Scientist: The target is the putative sulfurtransferase DsrE, and the binder is an antibody Fv. Its site on DsrE spans helices and neighboring loops.

The target sequence is: MRYALLVQGAPYSSQASHSALRFAAALLARGHHLACVFFYHDGVYNAARLAAPPQDEPHLLDAWRRLSEEHGTQLQVCIAAALRRGLLDEREASRHGKSGHSVEPPFELTGLGQLIDLGLGVDRLVTFAP

The starting design is: VH: QVQLVQSGAEVKKPGASVKVSCKASGYTLTYYVLHWVRQAPGQGLEWMGYINIKNDITKYNEKFKGKATMTSDTSASTAYMELSSLRSDDTAVYYCARSLSILNYAFAYWGQGTTVTVSS VL: DIVMTQSPSTLSASVGDRVTITCKASQSIYTSLAWYQQKPGKAPKLLISDASTLQSGVPSRFSGSGSGTEFTLTISSLQPDDFATYFCQQYYTSSTTFGQGTKLEIK

Predicted starting complex, target first:
């Protein structure tokens, strides 16, 4: 089966991101295809590369990055939600005259239209809310 | 049980190439990334790269780019690593390895190793 | 690349001794560290994952600790079967790296 995940909760304020990551691993271990993970609302904080959680805890951004690198899963971040929260990639940082950026590949800023189109191409969409 | 069984020892001359195989059983090869690790005589372990058979994603340790080529045959549940333009310092034991789980990247499953000896 | 430095390189000990092997990372790897045992002519055997999680079938005299940049493997009462070479490995990045190894020898 082809899956997409919608992650709406921040990695430090709810279990949504951790639950989504565990679900992603379980479906991959069963041979399913994880096409995409959409980060929306506070879920966009999963793409904040400058986050520095305590060193004796998992680093969720790194776990998502490793899944994308190894399995080809697209990591898409809602551009409106991200920019509103100060999470810009290099291109958007330049466009808005900012001196730094927070979002890097494999995380990609996307518009709602692209999210809808990708969602139509999957068998299951599973939502992880706070 | 997960098993990784590698091809037998090889003796080669400088300039030749060699292709090492790693046959998987007890799991579906396309569900997990397969790693290659080398160990020169009396030396430590060096990660060479990984291949995801399902989607052809590879990553090579920069040291081995142009030296190693990883491929697979999913119908035979077998991964391959080819070493080209062999030199005497390519003499080593070569291992295939798989992670414990999708999110636990420790190498829980190892092939028995393939000794490649390069001598004139 | 993240450099993993083990100490000591060689350790001589007697059966029954408590031994400690240290692994140091060049940057934080959080808890993404494994320990392996390797005997001559054999593939490495996974002992510890995630810095401290003992693998199934590994004797309880083995333990791991640490996070961030500094990690230890402890054998509480050394047995004859424990004379081997030990490696740490970081897997925080996909470009995983190993320590240079610690050879544990009989005194």
């Amino acid at each position: 089966m082809r899956y997409a995940l919608l992650v709406q909760g921040a990695p430090y304020s709810s279990q949504a991101s951790h639950s989504a990551l565990r679900f992603a691993a379980a479906l991959l271990a069963r041979g399913h295809h994880l096409a995409c993970v959409f980060f929306y609302h506070d879920g966009v904080y999963n793409a904040a590369r400058l986050a520095a959680p305590p060193q004796d805890e998992p680093h969720l951004l790194d776990a998502w990055r490793r899944l994308s690198e190894e399995h080809g899963t697209q990591l898409q971040v809602c551009i409106a939600a991200a920019l509103r929260r100060g999470l810009l990639d290099e291109r958007e940082a330049s466009r808005h005259g900012k001196s730094g950026h927070s979002v890097e590949p494999p995380f990609e800023l996307t518009g709602l239209g692209q999210l809808i189109d990708l969602g139509l191409g999957v068998d299951r969409l599973v939502t992880f809310a706070p | 049980q997960v098993q990784l069984v590698q091809s037998g020892a090889e003796v080669k001359k400088p300039g030749a190439s060699v292709k090492v195989s790693c046959k998987a059983s007890g799991y579906t090869l396309t569900y997990y990334v397969l790693h290659w690790v080398r160990q020169a005589p009396g030396q430590g372990l060096e990660w060479m790269g990984y291949i995801n058979i399902k989607n052809d994603i590879t990553k090579y340790n920069e040291k081995f780019k142009g030296k190693a080529t990883m491929t697979s045959d999913t119908s035979a549940s077998t991964a391959y690593m080819e070493l080209s333009s062999l030199r005497s310092d390519d003499t080593a034991v070569y291992y295939c390895a798989r992670s414990l789980s999708i999110l636990n990247y420790a190498f829980a499953y190892w092939g028995q190793g393939t000794t490649v000896t390069v001598s004139s | 690349d993240i450099v993993m430095t083990q100490s000591p390189s060689t350790l001589s000990a007697s059966v029954g001794d408590r031994v400690t092997i240290t692994c140091k990372a060049s940057q934080s790897i959080y808890t993404s560290l494994a320990w392996y045992q390797q005997k001559p002519g054999k593939a490495p055997k996974l002992l510890i994952s995630d810095a401290s999680t003992l693998q199934s079938g590994v004797p309880s005299r083995f333990s791991g600790s640490g996070s961030g940049t500094e990690f230890t493997l402890t054998i509480s009462s050394l047995q004859p079967d424990d004379f081997a070479t030990y490696f740490c490995q970081q897997y925080y990045t996909s470009s995983t790296t190993f320590g240079q190894g610690t050879k544990l020898e009989i005194k």

How do they meet?

Colleague: Every structure and outcome here is computed rather than measured. With each chain numbered sequentially, the heavy chain covers a nonpolar helical patch at target L21, A25, L28 and A29, along with the area around target E70. The light chain meets the target loop from P53 to H59 and the charged target residues D62, R66 and E69.

Scientist: What happens with heavy Y32->F and light S28->A?

Colleague: This variant ranks about level with the start, which remains the current lead. Each mutation removes a hydroxyl. In CDR-H1, heavy Y32 only grazes target A29, and phenylalanine makes no lasting contact. In CDR-L1, light S28 hydrogen-bonds to target Q55, which alanine merely brushes, so that bond seems dispensable.

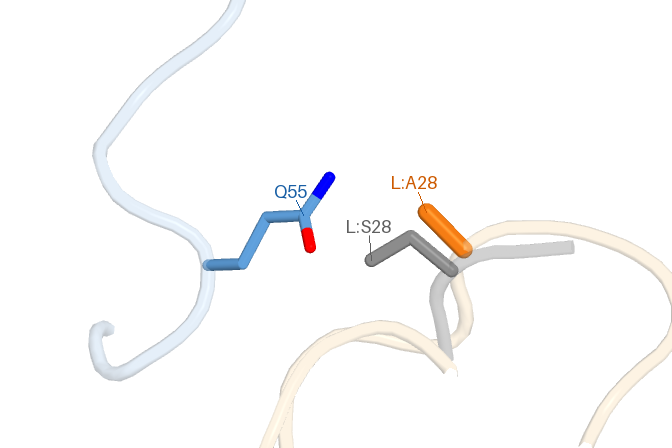
Light S28->A beside target Q55, with the old side chain in gray, the new one in orange and the target in blue. Here and below, any dashes link polar atoms that lie close in one sampled model; the discussion ignores those that don't recur across predictions.

Scientist: And light Y92->K, in CDR-L3?

Colleague: It is a predicted gain and becomes the current lead. Tyrosine hydrogen-bonds to target D62 and rests against it. Lysine keeps the packing and forms a salt bridge with that aspartate. The charge pairing probably explains the gain, apparently outweighing any repulsion from nearby target R65.

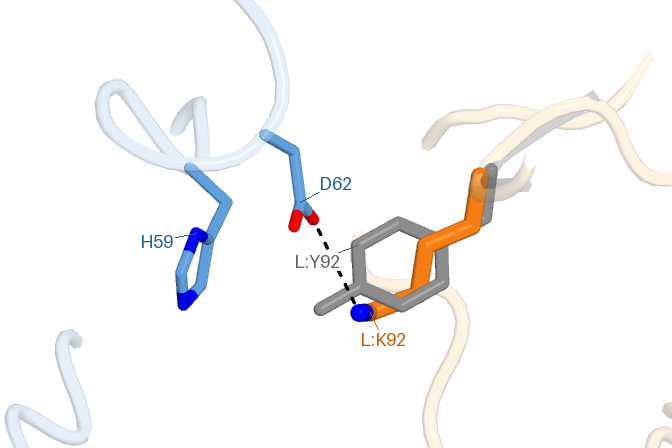
Light Y92->K with target H59 and D62.

Scientist: How about heavy Y31->R and Y50->T together with light S28->Q and T31->R?

Colleague: Predicted binding hardly changes, so none is kept. Heavy R31 retains the tyrosine's contacts with target R30 and G31 and adds a hydrogen bond to the target A29 backbone. In CDR-H2, heavy T50 loses the ring's packing against target E70 and its hydrogen bond to the target E69 backbone. Light Q28 still bonds to target Q55, and light R31 still lies against target D56. Gains and losses may cancel.

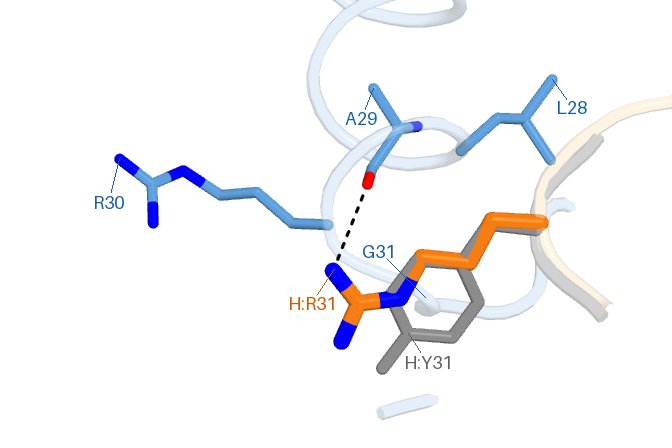
Heavy Y31->R with target L28, A29, R30 and G31.

Scientist: What about heavy I57->A with light T93->I?

Colleague: The ranking is much the same, and the current lead stays. Heavy I57 in CDR-H2 skims target E69 through G72, and the shorter alanine loses that touch. Light T93 hydrogen-bonds through its backbone to target R66, whereas isoleucine only grazes it. Neither original contact looks essential.

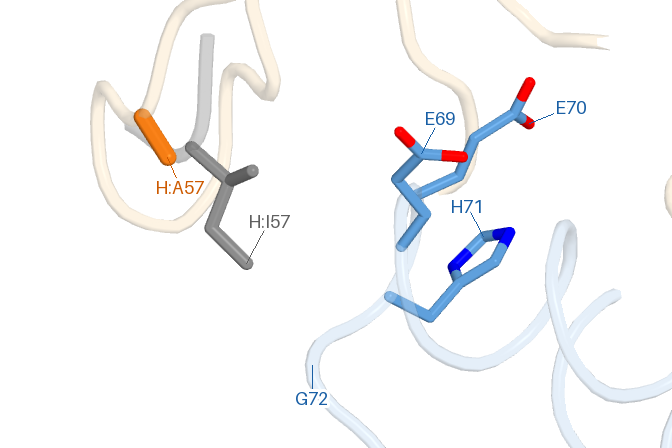
Heavy I57->A near target E69, E70, H71 and G72.

Scientist: What does light S94->I do?

Colleague: It is expected to reduce affinity, so serine stays. This CDR-L3 serine sits against target R66 and hydrogen-bonds to target E69. Isoleucine touches both but has no hydroxyl to offer. The likely cost is leaving a carboxylate beside a nonpolar group instead of a hydrogen-bond donor.

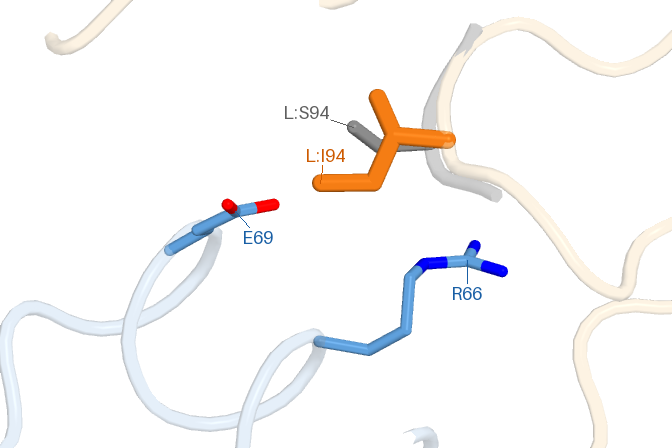
Light S94->I with target R66 and E69.

Scientist: And heavy Y31->N with heavy T58->K?

Colleague: That variant ranks better, and both mutations enter the current lead. Heavy N31 trades the tyrosine's packing at target R30 and G31 for contact with target A29, including a hydrogen bond to its backbone. Heavy Y32 also settles against A29. Heavy position 58, in CDR-H2, has no persistent target contact before or after. The new fit at A29 may help, but the pair doesn't show which mutation matters.

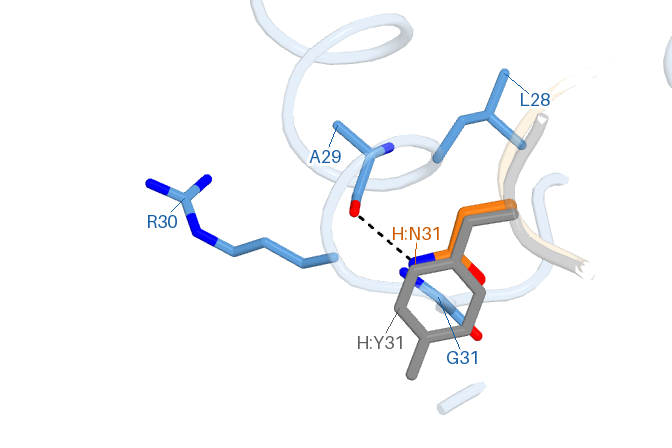
Heavy Y31->N beside target L28, A29, R30 and G31.

Scientist: How does heavy N31->T fare with light Y30->N?

Colleague: It is a comparable predicted binder, and neither mutation carries forward. Heavy T31 touches target A29 without the hydrogen bond. In CDR-L1, light Y30 lies across target P53, P54, Q55 and H59, while asparagine bonds to the target E57 backbone instead. Heavy K54 gains a bond to the target H32 backbone, and light S28 loses its bond to target Q55.

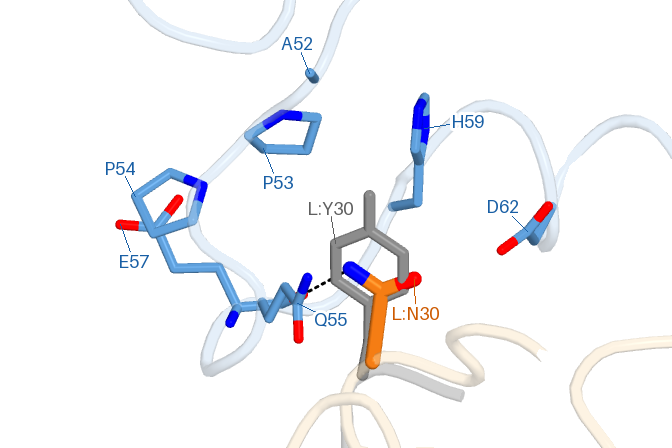
Light Y30->N with target P53, P54, Q55, E57 and H59.

Scientist: Suppose heavy N31->Y restores that tyrosine, alongside heavy Y105->W.

Colleague: Expected affinity stays about level, leaving the current lead in place. Heavy Y31 returns to target R30 and G31, giving up the A29 bond. In CDR-H3, heavy W105 keeps the contact with target R66, reaches target A63 and hydrogen-bonds to target E70. Either the mutations offset each other or neither matters much.

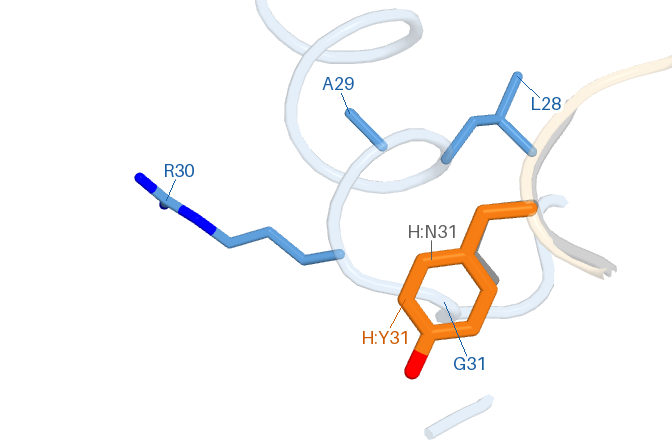
Heavy N31->Y with target L28, A29, R30 and G31.

Scientist: What of heavy I102->L and light Y30->S?

Colleague: There is no clear predicted gain or loss, so neither is adopted. In CDR-H3, leucine covers target A25, L28 and A29 as isoleucine does, and also reaches target H71. Light S30 keeps contact with target H59 and replaces the ring's other packing with hydrogen bonds to the target Q55 and E57 backbone. That loop seems to accept either a ring or a polar partner.

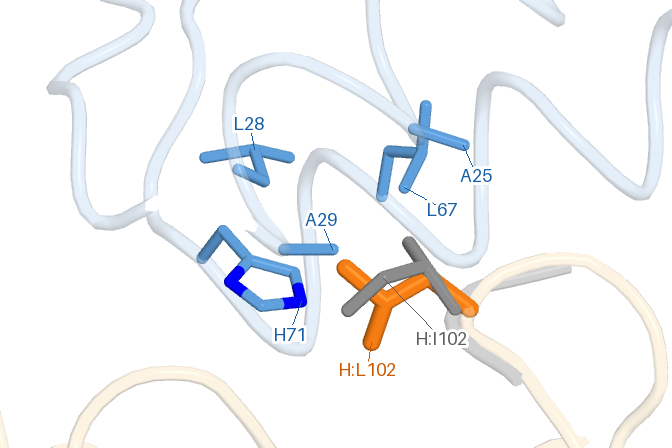
Heavy I102->L with target A25, L28, A29, L67 and H71.

Scientist: And heavy Y32->N with heavy L103->I?

Colleague: The pair ranks worse and is dropped. Heavy N32 loses the tyrosine's contact with target A29, and neighboring heavy N31 lets go of A29 too. In CDR-H3, heavy I103 still meets target L21 and A25 but misses target L67, which leucine reaches. A looser fit over the helical patch could be responsible, through either mutation.

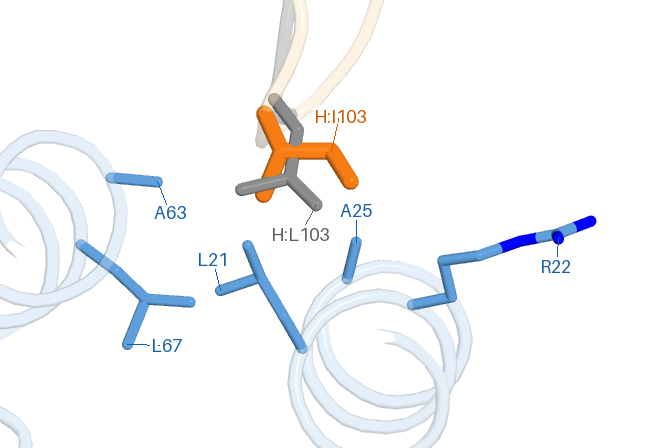
Heavy L103->I with target L21, R22, A25, A63 and L67.

Scientist: What comes of heavy L29->F, I53->A, S99->T and Y105->P together?

Colleague: They are expected to enhance affinity, and all four join the current lead. Heavy positions 29, 53 and 99, one in each CDR, make no sustained target contact in either form. Heavy P105 rests against target R66, as tyrosine does. Elsewhere, heavy L103 exchanges target L67 for R22 and light S94 gains a hydrogen bond to target R65, while heavy Y32 eases off target A29 and heavy N52 loses a bond to target H71. These contacts don't clearly explain the result. Proline's rigidity or altered internal packing might shape the loops favorably, but no mutation is isolated.

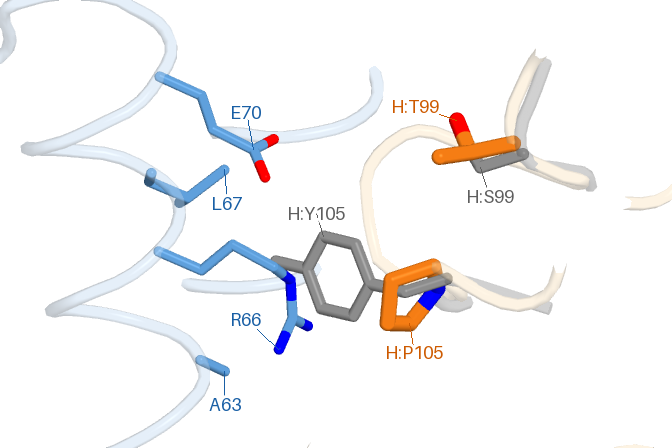
Heavy Y105->P and S99->T with target A63, R66, L67 and E70.

Scientist: How about heavy N31->K and K54->W?

Colleague: That is a predicted loss, so the current lead stands. Heavy K31 preserves the bond to the target A29 backbone and adds packing there. In CDR-H2, heavy K54 hydrogen-bonds to the target G31 backbone, while tryptophan leans on target H33 instead. Losing that flexible donor is a plausible cause, though heavy K31 may contribute.

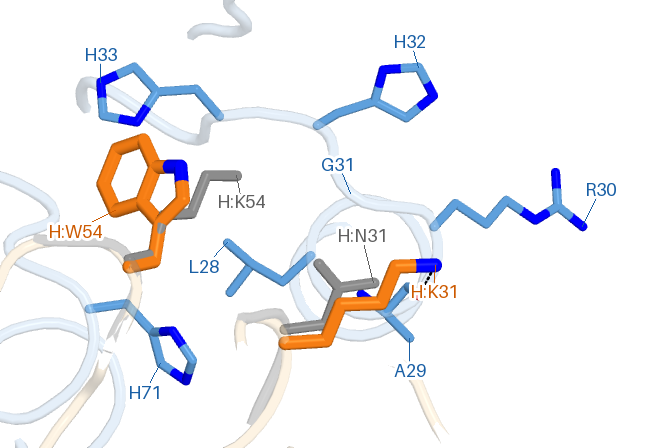
Heavy N31->K and K54->W with target A29, G31, H32 and H33.

Scientist: What about heavy Y32->R, Y50->D and I102->P, plus light K92->D?

Colleague: This is a far poorer predicted binder, and it is set aside. It has no reliable modelled placement, so its contacts are unknown. In the current lead, heavy Y32 grazes target A29, heavy Y50 meets target E70, heavy I102 covers the nonpolar patch and light K92 pairs with target D62. The aspartates might repel E70 and D62, and proline could distort CDR-H3.

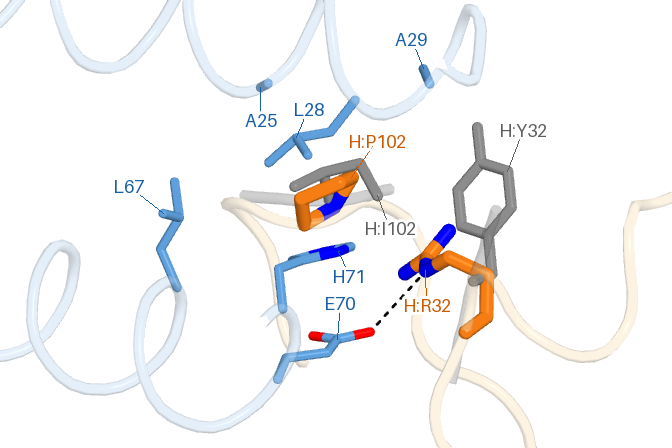
Heavy I102->P and Y32->R with target A25, L28, A29 and H71.

Scientist: And heavy N31->F, V33->L, N52->Y and L103->F?

Colleague: The predicted loss is large, and none is retained. Again, the antibody cannot be placed with confidence. In the current lead, heavy N31 and N52 bond to the target backbone at A29 and E70, respectively. Heavy V33 touches target E70, and heavy L103 fits against target L21, R22 and A25. Every replacement is bigger, so crowding and lost hydrogen bonds are reasonable suspects.

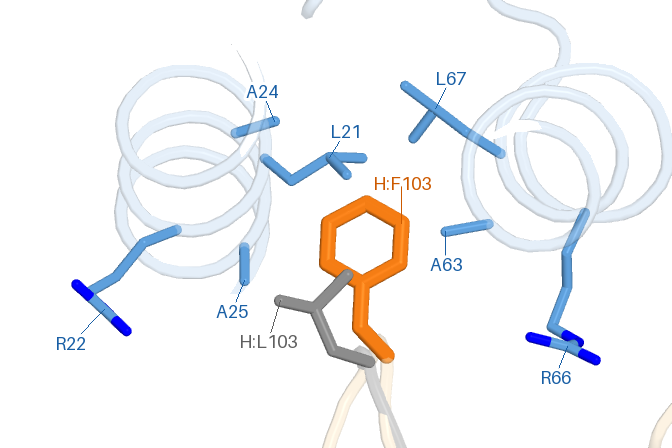
Heavy L103->F with target L21, R22, A25, R66 and L67.

Scientist: What do heavy Y50->R and light Y30->R do?

Colleague: They rank roughly even with the current lead, which is unchanged. Heavy R50 keeps the packing against target E70 and adds a salt bridge. Light R30 still touches target P53 and H59, and bonds to the target backbone at P53, P54 and E57. Meanwhile, heavy I57 loses contact with target H71, and heavy L103 with target R22. An added salt bridge evidently doesn't guarantee a predicted gain.

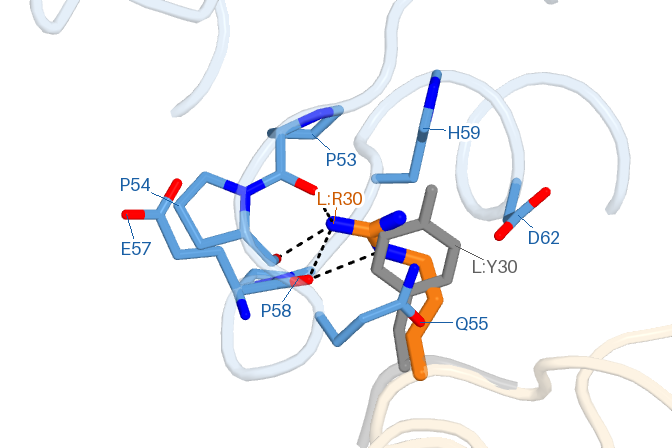
Light Y30->R with target P53, P54, E57 and H59.

Scientist: How does heavy N31->S with light Y30->N compare?

Colleague: Predicted affinity is similar, so neither is taken up. Heavy S31 keeps the bond to the target A29 backbone and adds one to the target L28 backbone. Light N30 retains only target Q55 from the ring's contacts and bonds to the target E57 backbone, while light S28 loses its Q55 bond. Both mutated positions appear to tolerate small polar residues.

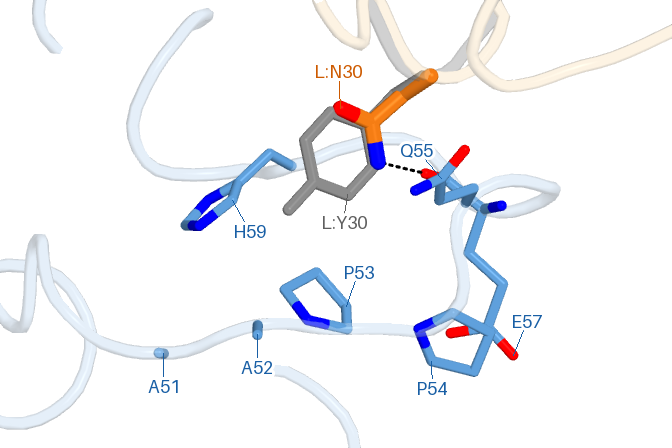
Light Y30->N beside target P53, P54, Q55, E57 and H59.

Scientist: And heavy I102->Y alone?

Colleague: It ranks worse, so isoleucine stays. Tyrosine keeps the contacts with target A25, L28 and A29, adds target L67 and H71, and hydrogen-bonds to the L28 backbone. The contacts don't explain the loss. Perhaps accommodating the larger, more polar side chain carries a cost.

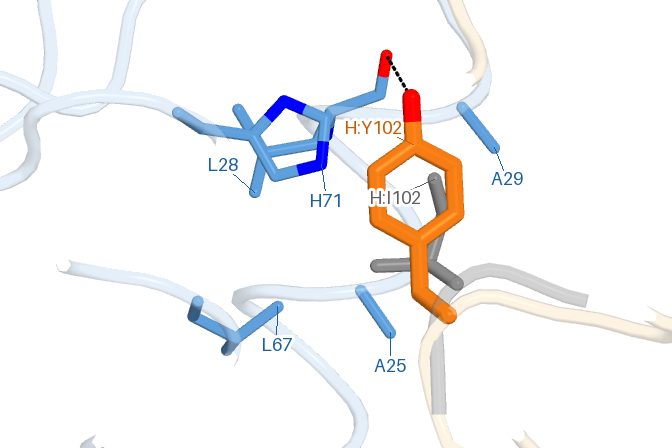
Heavy I102->Y with target A25, L28, A29, L67 and H71.

Scientist: Which design ranks best overall?

Colleague: The one carrying light Y92->K and heavy L29->F, Y31->N, I53->A, T58->K, S99->T and Y105->P. It ranks far better than the start, and its interface is predicted with confidence.

Its sequence is: VH: QVQLVQSGAEVKKPGASVKVSCKASGYTFTNYVLHWVRQAPGQGLEWMGYINAKNDIKKYNEKFKGKATMTSDTSASTAYMELSSLRSDDTAVYYCARTLSILNPAFAYWGQGTTVTVSS VL: DIVMTQSPSTLSASVGDRVTITCKASQSIYTSLAWYQQKPGKAPKLLISDASTLQSGVPSRFSGSGSGTEFTLTISSLQPDDFATYFCQQYKTSSTTFGQGTKLEIK

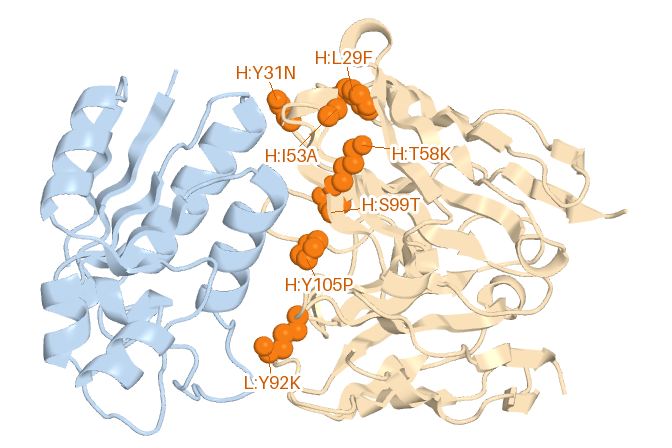
The whole final complex, with the target in pale blue, the binder in pale orange and side chains that differ from the start as orange spheres.

Scientist: So what does this target want from a binder?

Colleague: The predictions favor lysine at light 92 opposite target D62, a small hydrogen-bonding serine at light 94 beside target R65 and E69, and an aliphatic side chain at heavy 102 over target A25, L28 and A29. Single mutations support each of these.

Less directly, they favor leucine at heavy 103 on the same helix, and polar heavy N52 and K54 bonding to the target backbone. Heavy P105 against target R66 is favored as a set with heavy F29, A53 and T99. Light 28 and 30 and heavy 31 and 50 appear more permissive.

They argue against isoleucine at light 94 and tyrosine at heavy 102. Combined mutations also caution against acids facing target D62 or E70, proline at heavy 102, and bulky rings at heavy 52, 54 or 103.